User: What surface does this 74-residue minibinder cover on its target, an SDR family NAD(P)-dependent oxidoreductase from Pseudomonadota?

Target: MLIPDDFHALIIGSTGSLGCAFADQLRLDRRCKSLTELSRSSHPGFDLRDPEAFDAVVQTLAAPAALSLIIDASGTLVIDGHRPEKALRELEARRLQQAMDINAIGPMLLIKALFPLLLQRGKVLYVKLSARVGSIQDNQTGGWYGYRASKAALNMMLQCLALEWQRTNPQAQVLALQPGTVRSRLSRDFVQPSMHALSPEESVRRCLAAIDQRTPKPGAQFIDYQGMAIPW

Starting binder: MRILSPEGLDFLLELAKTEADKQGVPADDDDNPFARLLRFAFRIDDEHPNADEDIELSEEDAAELRDLLRKAAQ

Backbone model:
């Protein structure tokens, strides 16, 4: 079981649909001692594209004790009204950089800034929402260069983090988590596939159950909402 | 009604890519419902390049989308 007993949680991206669902369900968990939220609405200076502000933002967090469960539900497919690239001709350096900043670099610099607040010895779990399309081995349909690359880069850096962290805290665990394809607003005229699309609440329920079934492992784990390993 | 929101199109693209990748199916597979959904969603996206605006589908496209979603739901 990876989730610590008597945990003090931090939920990053807590006003997004998945982040909100994580916060709601974890508040009801009998193991939950406290839950702190970090979002652009709770901390207006917080922006994943502005890592120079992270130290100041982190100093304003009101966590009552060392954090032992961190869930980063941040990440985005669409940036400034633009979908990811469908083909090579659509690549633009600025858009590739934005995807990297939001989905990989920002989250990693944020956990760096948060690190002094984390439990330094004992069970601690860091979960970052990733994506199945970040798997190089699974990639059959191509496209989405910046998004896929940003999630693959995130996964590599999470592996580096897990290996380093485990040298000083052998009970530290790092998960890259695919929450499934989560239902968004579709027009009322189109029925979402129930077998392959989850509500935010159902996704989180399955993700937390899957995390509870995992055992500690050297390095990071890349898993889906069903608890199955995703190839890198 | 024949309105596909920007979030709806994003969902279709993500669903189709994720499920086709997971099943080991290329984007040009003639029969796989997720490969077909992906090609449908790419065509709609090409025809409506502004990702933040609602899309009014033709009657033919709306019917095709309903059929693809029904097959994907099995």
């Amino acid at each position: 079981m990876l989730i610590p007993d008597d945990f003090h949680a931090l939920i990053i991206g807590s006003t997004g649909s998945l982040g909100c669902a994580f916060a709601d369900q974890l508040r009801l968990d009998r193991r939950c001692k406290s839950l702190t939220e970090l979002s652009r609405s709770s901390h207006p200076g917080f922006d994943l594209r502005d890592p120079e502000a992270f130290d100041a933002v982190v100093q304003t967090l009101a966590a009552p004790a060392a954090l032992s469960l961190i869930i980063d539900a941040s990440g985005t497919l669409v940036i400034d009204g633009h979908r990811p690239e469908k083909a090579l001709r659509e690549l633009e350096a600025r858009r590739l950089q934005q995807a990297m900043d939001i989905n990989a670099i920002g989250p990693m610099l944020l956990i760096k800034a948060l690190f002094p607040l984390l439990l330094q010895r004992g069970k601690v779990l860091y979960v970052k929402l990733s994506a199945r399309v970040g798997s190089i081995q699974d990639n059959q349909t191509g496209g989405w260069y910046g998004y896929r690359a940003s999630k693959a880069a995130l996964n590599m850096m999470l592996q580096c983090l897990a290996l380093e962290w485990q040298r000083t805290n052998p009970q530290a665990q790092v998960l890259a988590l695919q929450p499934g394809t989560v239902r968004s607003r579709l027009s009322r005229d189109f029925v979402q596939p129930s077998m392959h699309a989850l509500s935010p609440e159902e996704s989180v329920r399955r993700c937390l159950a899957a995390i509870d079934q995992r055992t500690p492992k050297p390095g990071a784990q890349f898993i889906d909402y069903q608890g199955m390993a995703i190839p890198w | 009604m024949r309105i596909l929101s920007p979030e709806g199109l994003d969902f279709l693209l993500e669903l189709a890519k994720t499920e086709a990748d997971k099943q080991g199916v290329p984007a040009d597979d003639d029969d796989n419902p997720f490969a077909r959904l992906l090609r449908f969603a790419f065509r709609i996206d090409d025809e409506h390049p502004n990702a933040d605006e609602d899309i009014e589908l033709s009657e033919e496209d709306a019917a095709e989308l309903r059929d693809l979603l029904r097959k994907a739901a099995q």

Expert: Mostly loops. The binder's first helix lies across target W144, T181, R132 and R148, its second reaches the basic R83 and K86, and its third rests against F190. All structures and binding outcomes here come from computation rather than measurement. Each round makes swaps in the parent, the best binder so far.

User: Would you expect K17E+F34S+A51E to help this binder engage the target?

Expert: No, it is predicted to hinder engagement, so the parent stays. E17 replaces a like-charge encounter with a salt bridge to target R148. However, S34 gives up the ring's packing against target H196, and E51 only grazes target R83. Those losses may outweigh the new charge pair.

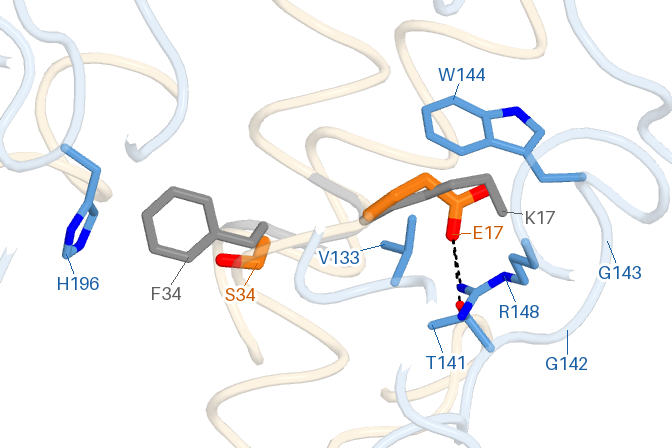
K17E+F34S, with old side chains in gray, new ones in orange, and target residues including W144, R148 and H196 in blue. Here and below, any dashes link polar atoms that lie close in one sampled model; the description keeps to bonds found in a majority of the models.

User: Is binding lost with G8M+A27H+F34N?

Expert: Yes, predicted binding declines sharply. M8 trades a backbone hydrogen bond to target R185 for packing against S187 and F190. H27 scarcely reaches target T141, N34 leaves target H196, and the binder's first strand loses backbone hydrogen bonds. No single swap can be blamed.

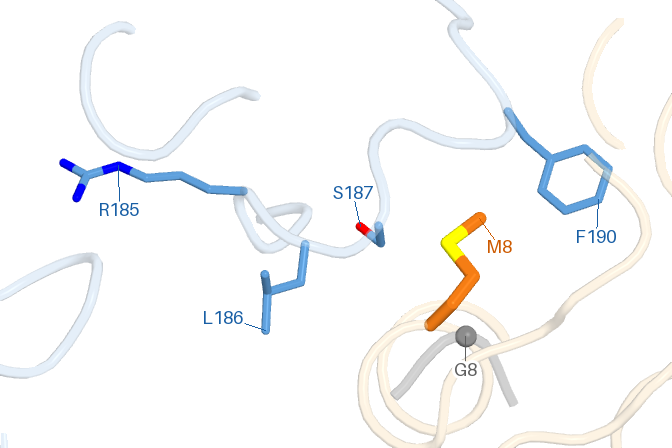
G8M beside target R185, S187 and F190.

User: Would D10N+L57F likely compromise the binder's hold?

Expert: Yes, the modelled hold weakens. Neutral N10 touches target L77 and hydrogen-bonds to R83, but cannot keep the aspartate's salt bridge. F57 meets target F190 as the leucine does, so the missing charge is a plausible cause.

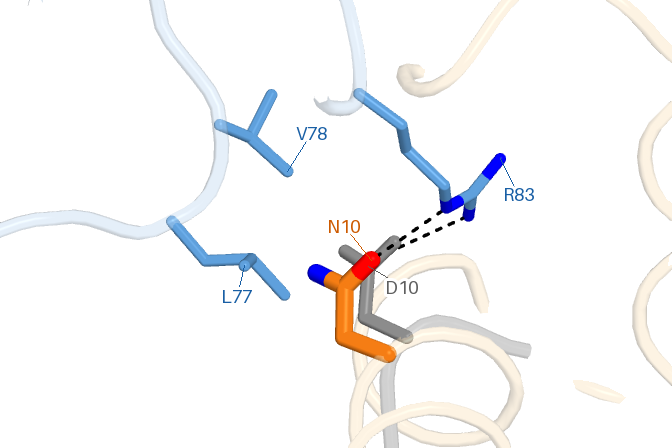
D10N with target L77, V78 and R83.

User: Would E14M+D52E bind better or worse than the parent?

Expert: Better, by prediction, and it becomes the parent. Where E14 touches only target T181, M14 also reaches L77, W144 and Y147. A flexible, nonpolar side chain probably suits that hydrophobic patch better than a carboxylate. E52 adds contact with target G81, so it may contribute too.

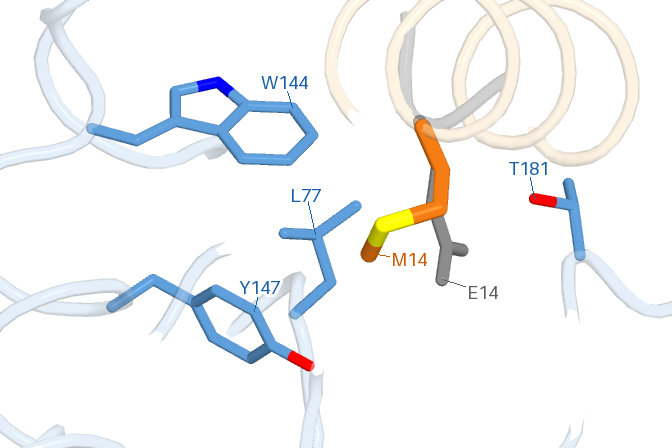
E14M among target L77, W144, Y147 and T181.

User: Characterise the effect of K22Y+A73Y on binding.

Expert: Unfavourable: computed binding suffers. Y22 stays against target R132 without the lysine's positive charge, and Y73 makes firmer contact with target S194 and M195. Yet binder L15, E19 and F34 all lose their packing against target H196, which may cost more than the tyrosines add.

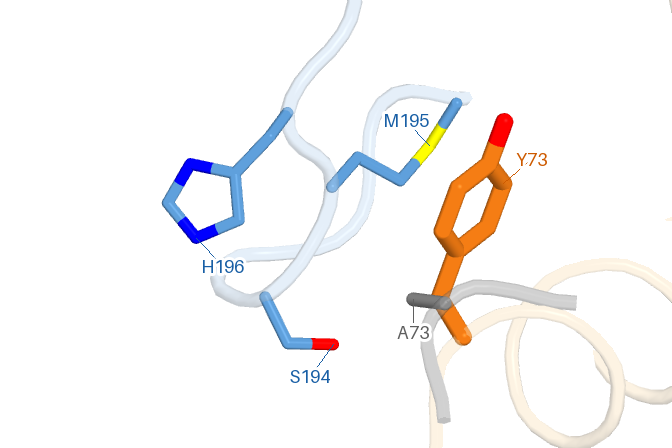
A73Y near target S194, M195 and H196.

User: Would you expect L57F+L65R to help engagement?

Expert: No, it should hinder it severely, and the prediction yields no reliable bound arrangement. Both parent leucines lie against target F190. Putting a charge into that nonpolar contact could be disruptive, but there are no trustworthy new contacts to confirm it.

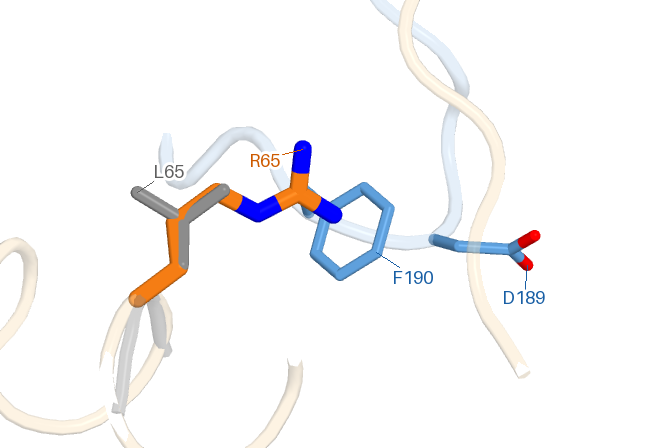
L65R, overlaid on the parent's pose, near target D189 and F190.

User: Is binding lost with D10G+D46E?

Expert: Yes, modelled binding falls steeply. Two salt bridges disappear: G10 has no side chain to offer target R83, and E46, though still acidic, only brushes target K86. Glycine may also loosen the first helix, where M14 loses contact with target L77.

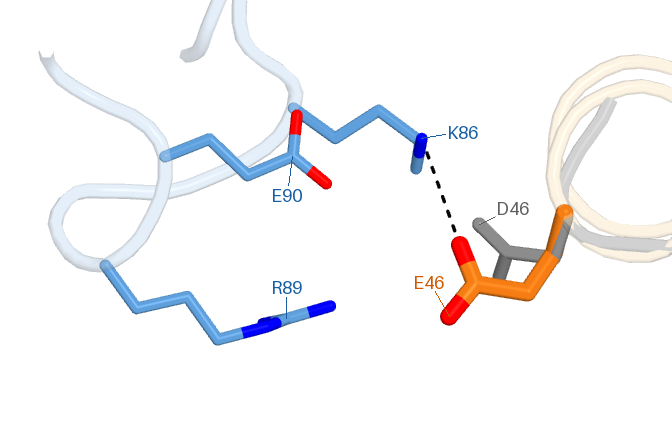
D46E alongside target K86, R89 and E90.

User: Would K17H+T18E+V25A likely compromise the hold?

Expert: Unlikely; the hold is predicted to tighten, and this becomes the parent. H17 keeps the packing against target W144 and hydrogen-bonds to T141 and R148, whereas lysine bonds to the G142 backbone and puts a positive charge near R148. The longer E18 stays against target R132 and adds hydrogen bonds to Q178 and T181. Position 25 remains peripheral, so the new polar network is the likelier explanation.

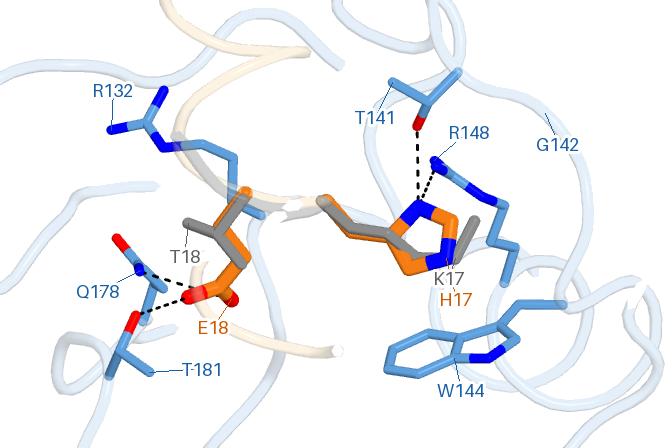
K17H+T18E with target R132, T141, W144, R148, Q178 and T181.

User: Would I3E+A51D bind better or worse than the parent?

Expert: Neither; predicted binding is about the same, and the parent stays. E3 loses a backbone hydrogen bond with target F190, and D51 slips away from target R83, while binder L57 regains contact with F190. The lost contacts seem either dispensable or compensated.

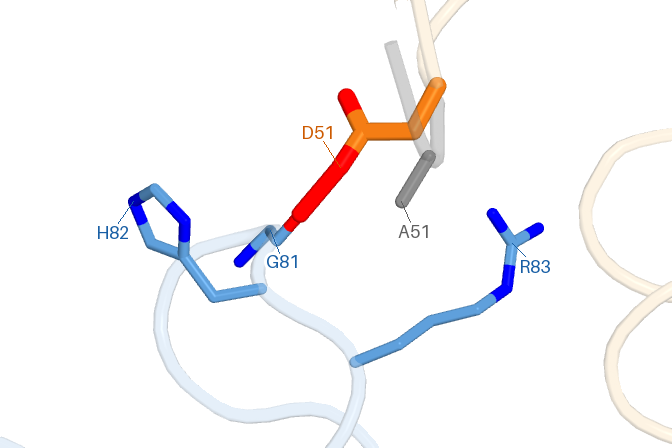
A51D beside target G81, H82 and R83.

User: Characterise the effect of L4Y+L12F.

Expert: Unfavourable: expected binding drops. Both new rings settle against target F190, but position 12 gives up target V191, and binder M14 loses target L77. The added bulk may shift the first helix from a closer fit.

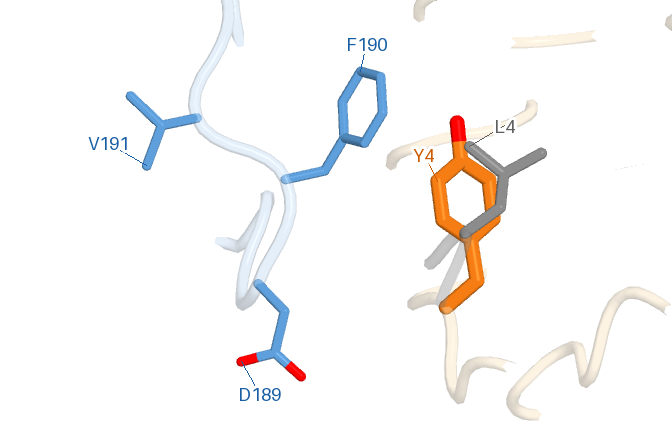
L4Y near target D189, F190 and V191.

User: Would you expect L15M+H17K+A62W to help engagement?

Expert: No, the prediction is weaker engagement. M15 keeps target T181 but loses H196, and K17 brings positive charge back beside target R148. W62 makes no stable target contact, whereas the small alanine fits against F190. Any of the three could contribute.

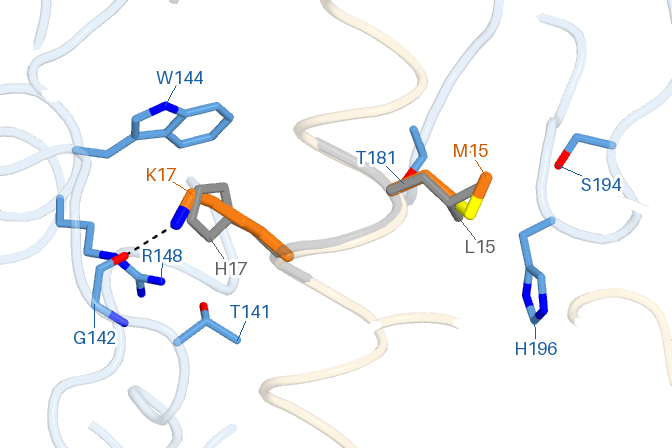
L15M+H17K with target W144, R148, T181 and H196.

User: Is binding lost with I3V+F34E?

Expert: Yes, computed binding declines greatly. V3 loses the backbone hydrogen bond to target F190, and E34 no longer touches target H196. Since the I3E round tolerates losing that same bond, suspicion falls on replacing F34, whose ring may also support the binder's fold.

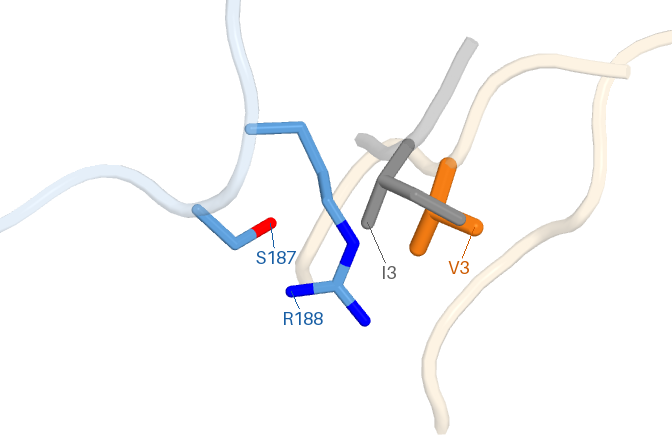
I3V beside target S187 and R188.

User: Would D10Q+E19P likely compromise the hold?

Expert: Yes, severely, according to the prediction. Q10 still touches target L77 but has no salt bridge to R83. Position 19 moves from target H196 to R132 and D138, and binder M14 loses target Y147 and T181. Proline lacks the backbone hydrogen-bond donor a helix uses, so distortion may compound the lost charge.

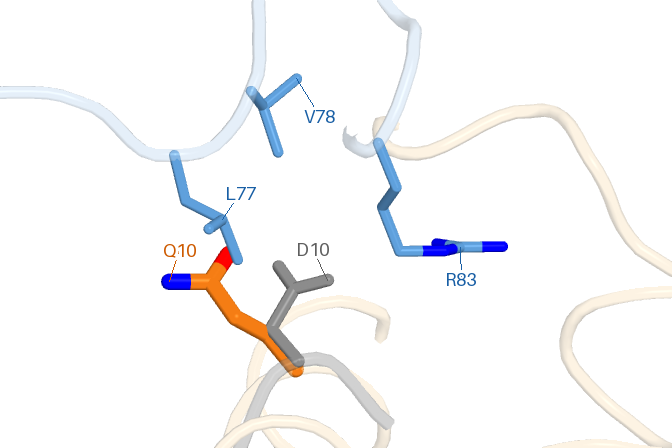
D10Q with target L77, V78 and R83.

User: Would F42V+D45L bind better or worse than the parent?

Expert: About the same in the prediction, so the parent is kept. The smaller V42 hardly reaches target K86, while L45 replaces salt bridges to target R83 and K86 with packing against both. Their long side chains offer nonpolar surface as well as charge, which may explain the tolerance.

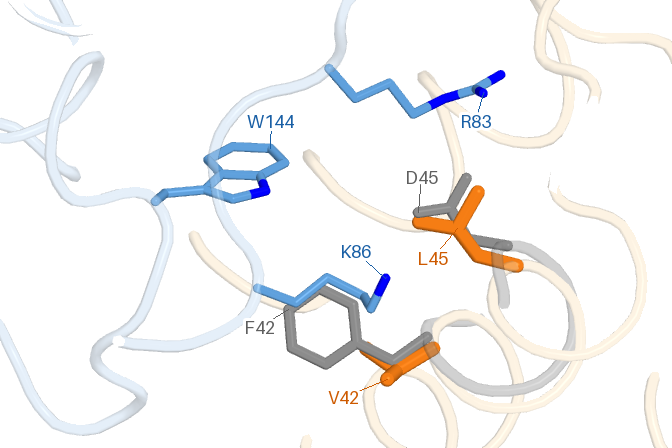
F42V+D45L near target R83, K86 and W144.

User: Characterise the effect of D10Y+K22E.

Expert: Strongly unfavourable for predicted binding. E22 gains a salt bridge to target R132 but sits near the target's acidic D224, exchanging one repulsion for another. Y10 spreads over target L77, V78 and R83, yet the salt bridge to R83 goes, as does binder P6's backbone bond to it. Extra packing apparently cannot make up the difference.

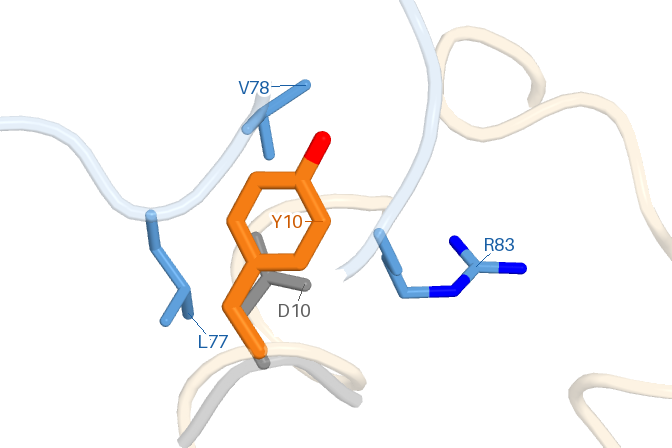
D10Y against target L77, V78 and R83.

User: Would you expect F42W+D45E to help engagement?

Expert: Yes, it is predicted to help, and both swaps are kept. W42 lies against target K86, as the phenylalanine does, and E45 packs there too, giving up the salt bridges to R83 and K86. Binder K22 gains a hydrogen bond to target Q226, and binder D46 is no longer close to target E90. Both shifts also occur with F42V+D45L, so the contacts do not clearly explain the gain; the larger ring may simply cover K86 better.

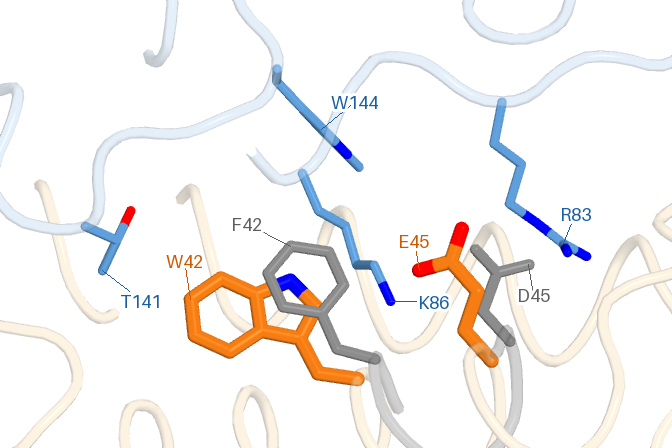
F42W+D45E with target R83, K86, T141 and W144.

User: Which design is best overall, and what does this target want from a binder?

Expert: The best carries E14M+K17H+T18E+V25A+F42W+D45E+D52E. It has a confidently modelled interface and is predicted to bind far better than the start.

Final binder: MRILSPEGLDFLLMLAHEEADKQGAPADDDDNPFARLLRFAWRIEDEHPNAEEDIELSEEDAAELRDLLRKAAQ

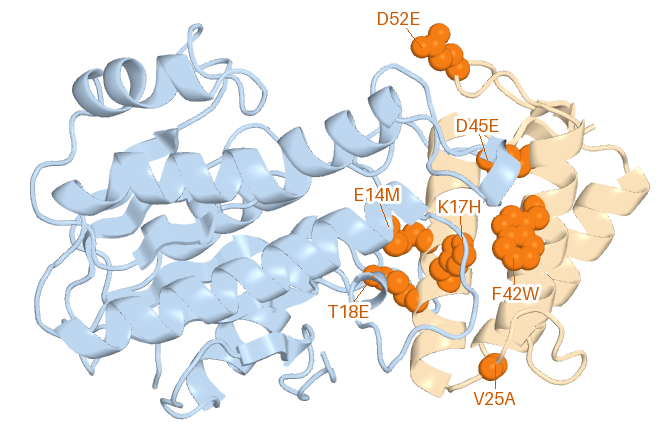
The whole final complex, with the target pale blue, the binder pale orange, and side chains that differ from the start as orange spheres.

The predictions favor a first helix that matches a mixed surface, though every swap is judged in combination with others. Binder D10 pairs with target R83, and all four variants that remove its charge fare worse. Nonpolar M14 suits the patch formed by target L77, W144 and Y147. Polar H17 and E18, with the unchanged D21, bond to target T141, R148, Q178 and T181.

Around that helix, they favor aromatic F34 against target H196, small or aliphatic residues at 62 and 65 against target F190, and W42, E45 and D46 around target K86. Salt bridges from position 45 appear optional.

They disfavor variants with polar replacements for F34, arginine at 65, glycine at 10 or proline at 19, or extra aromatic bulk around target F190. A new salt bridge or broader packing is no assurance of better predicted binding when established contacts are lost along the way.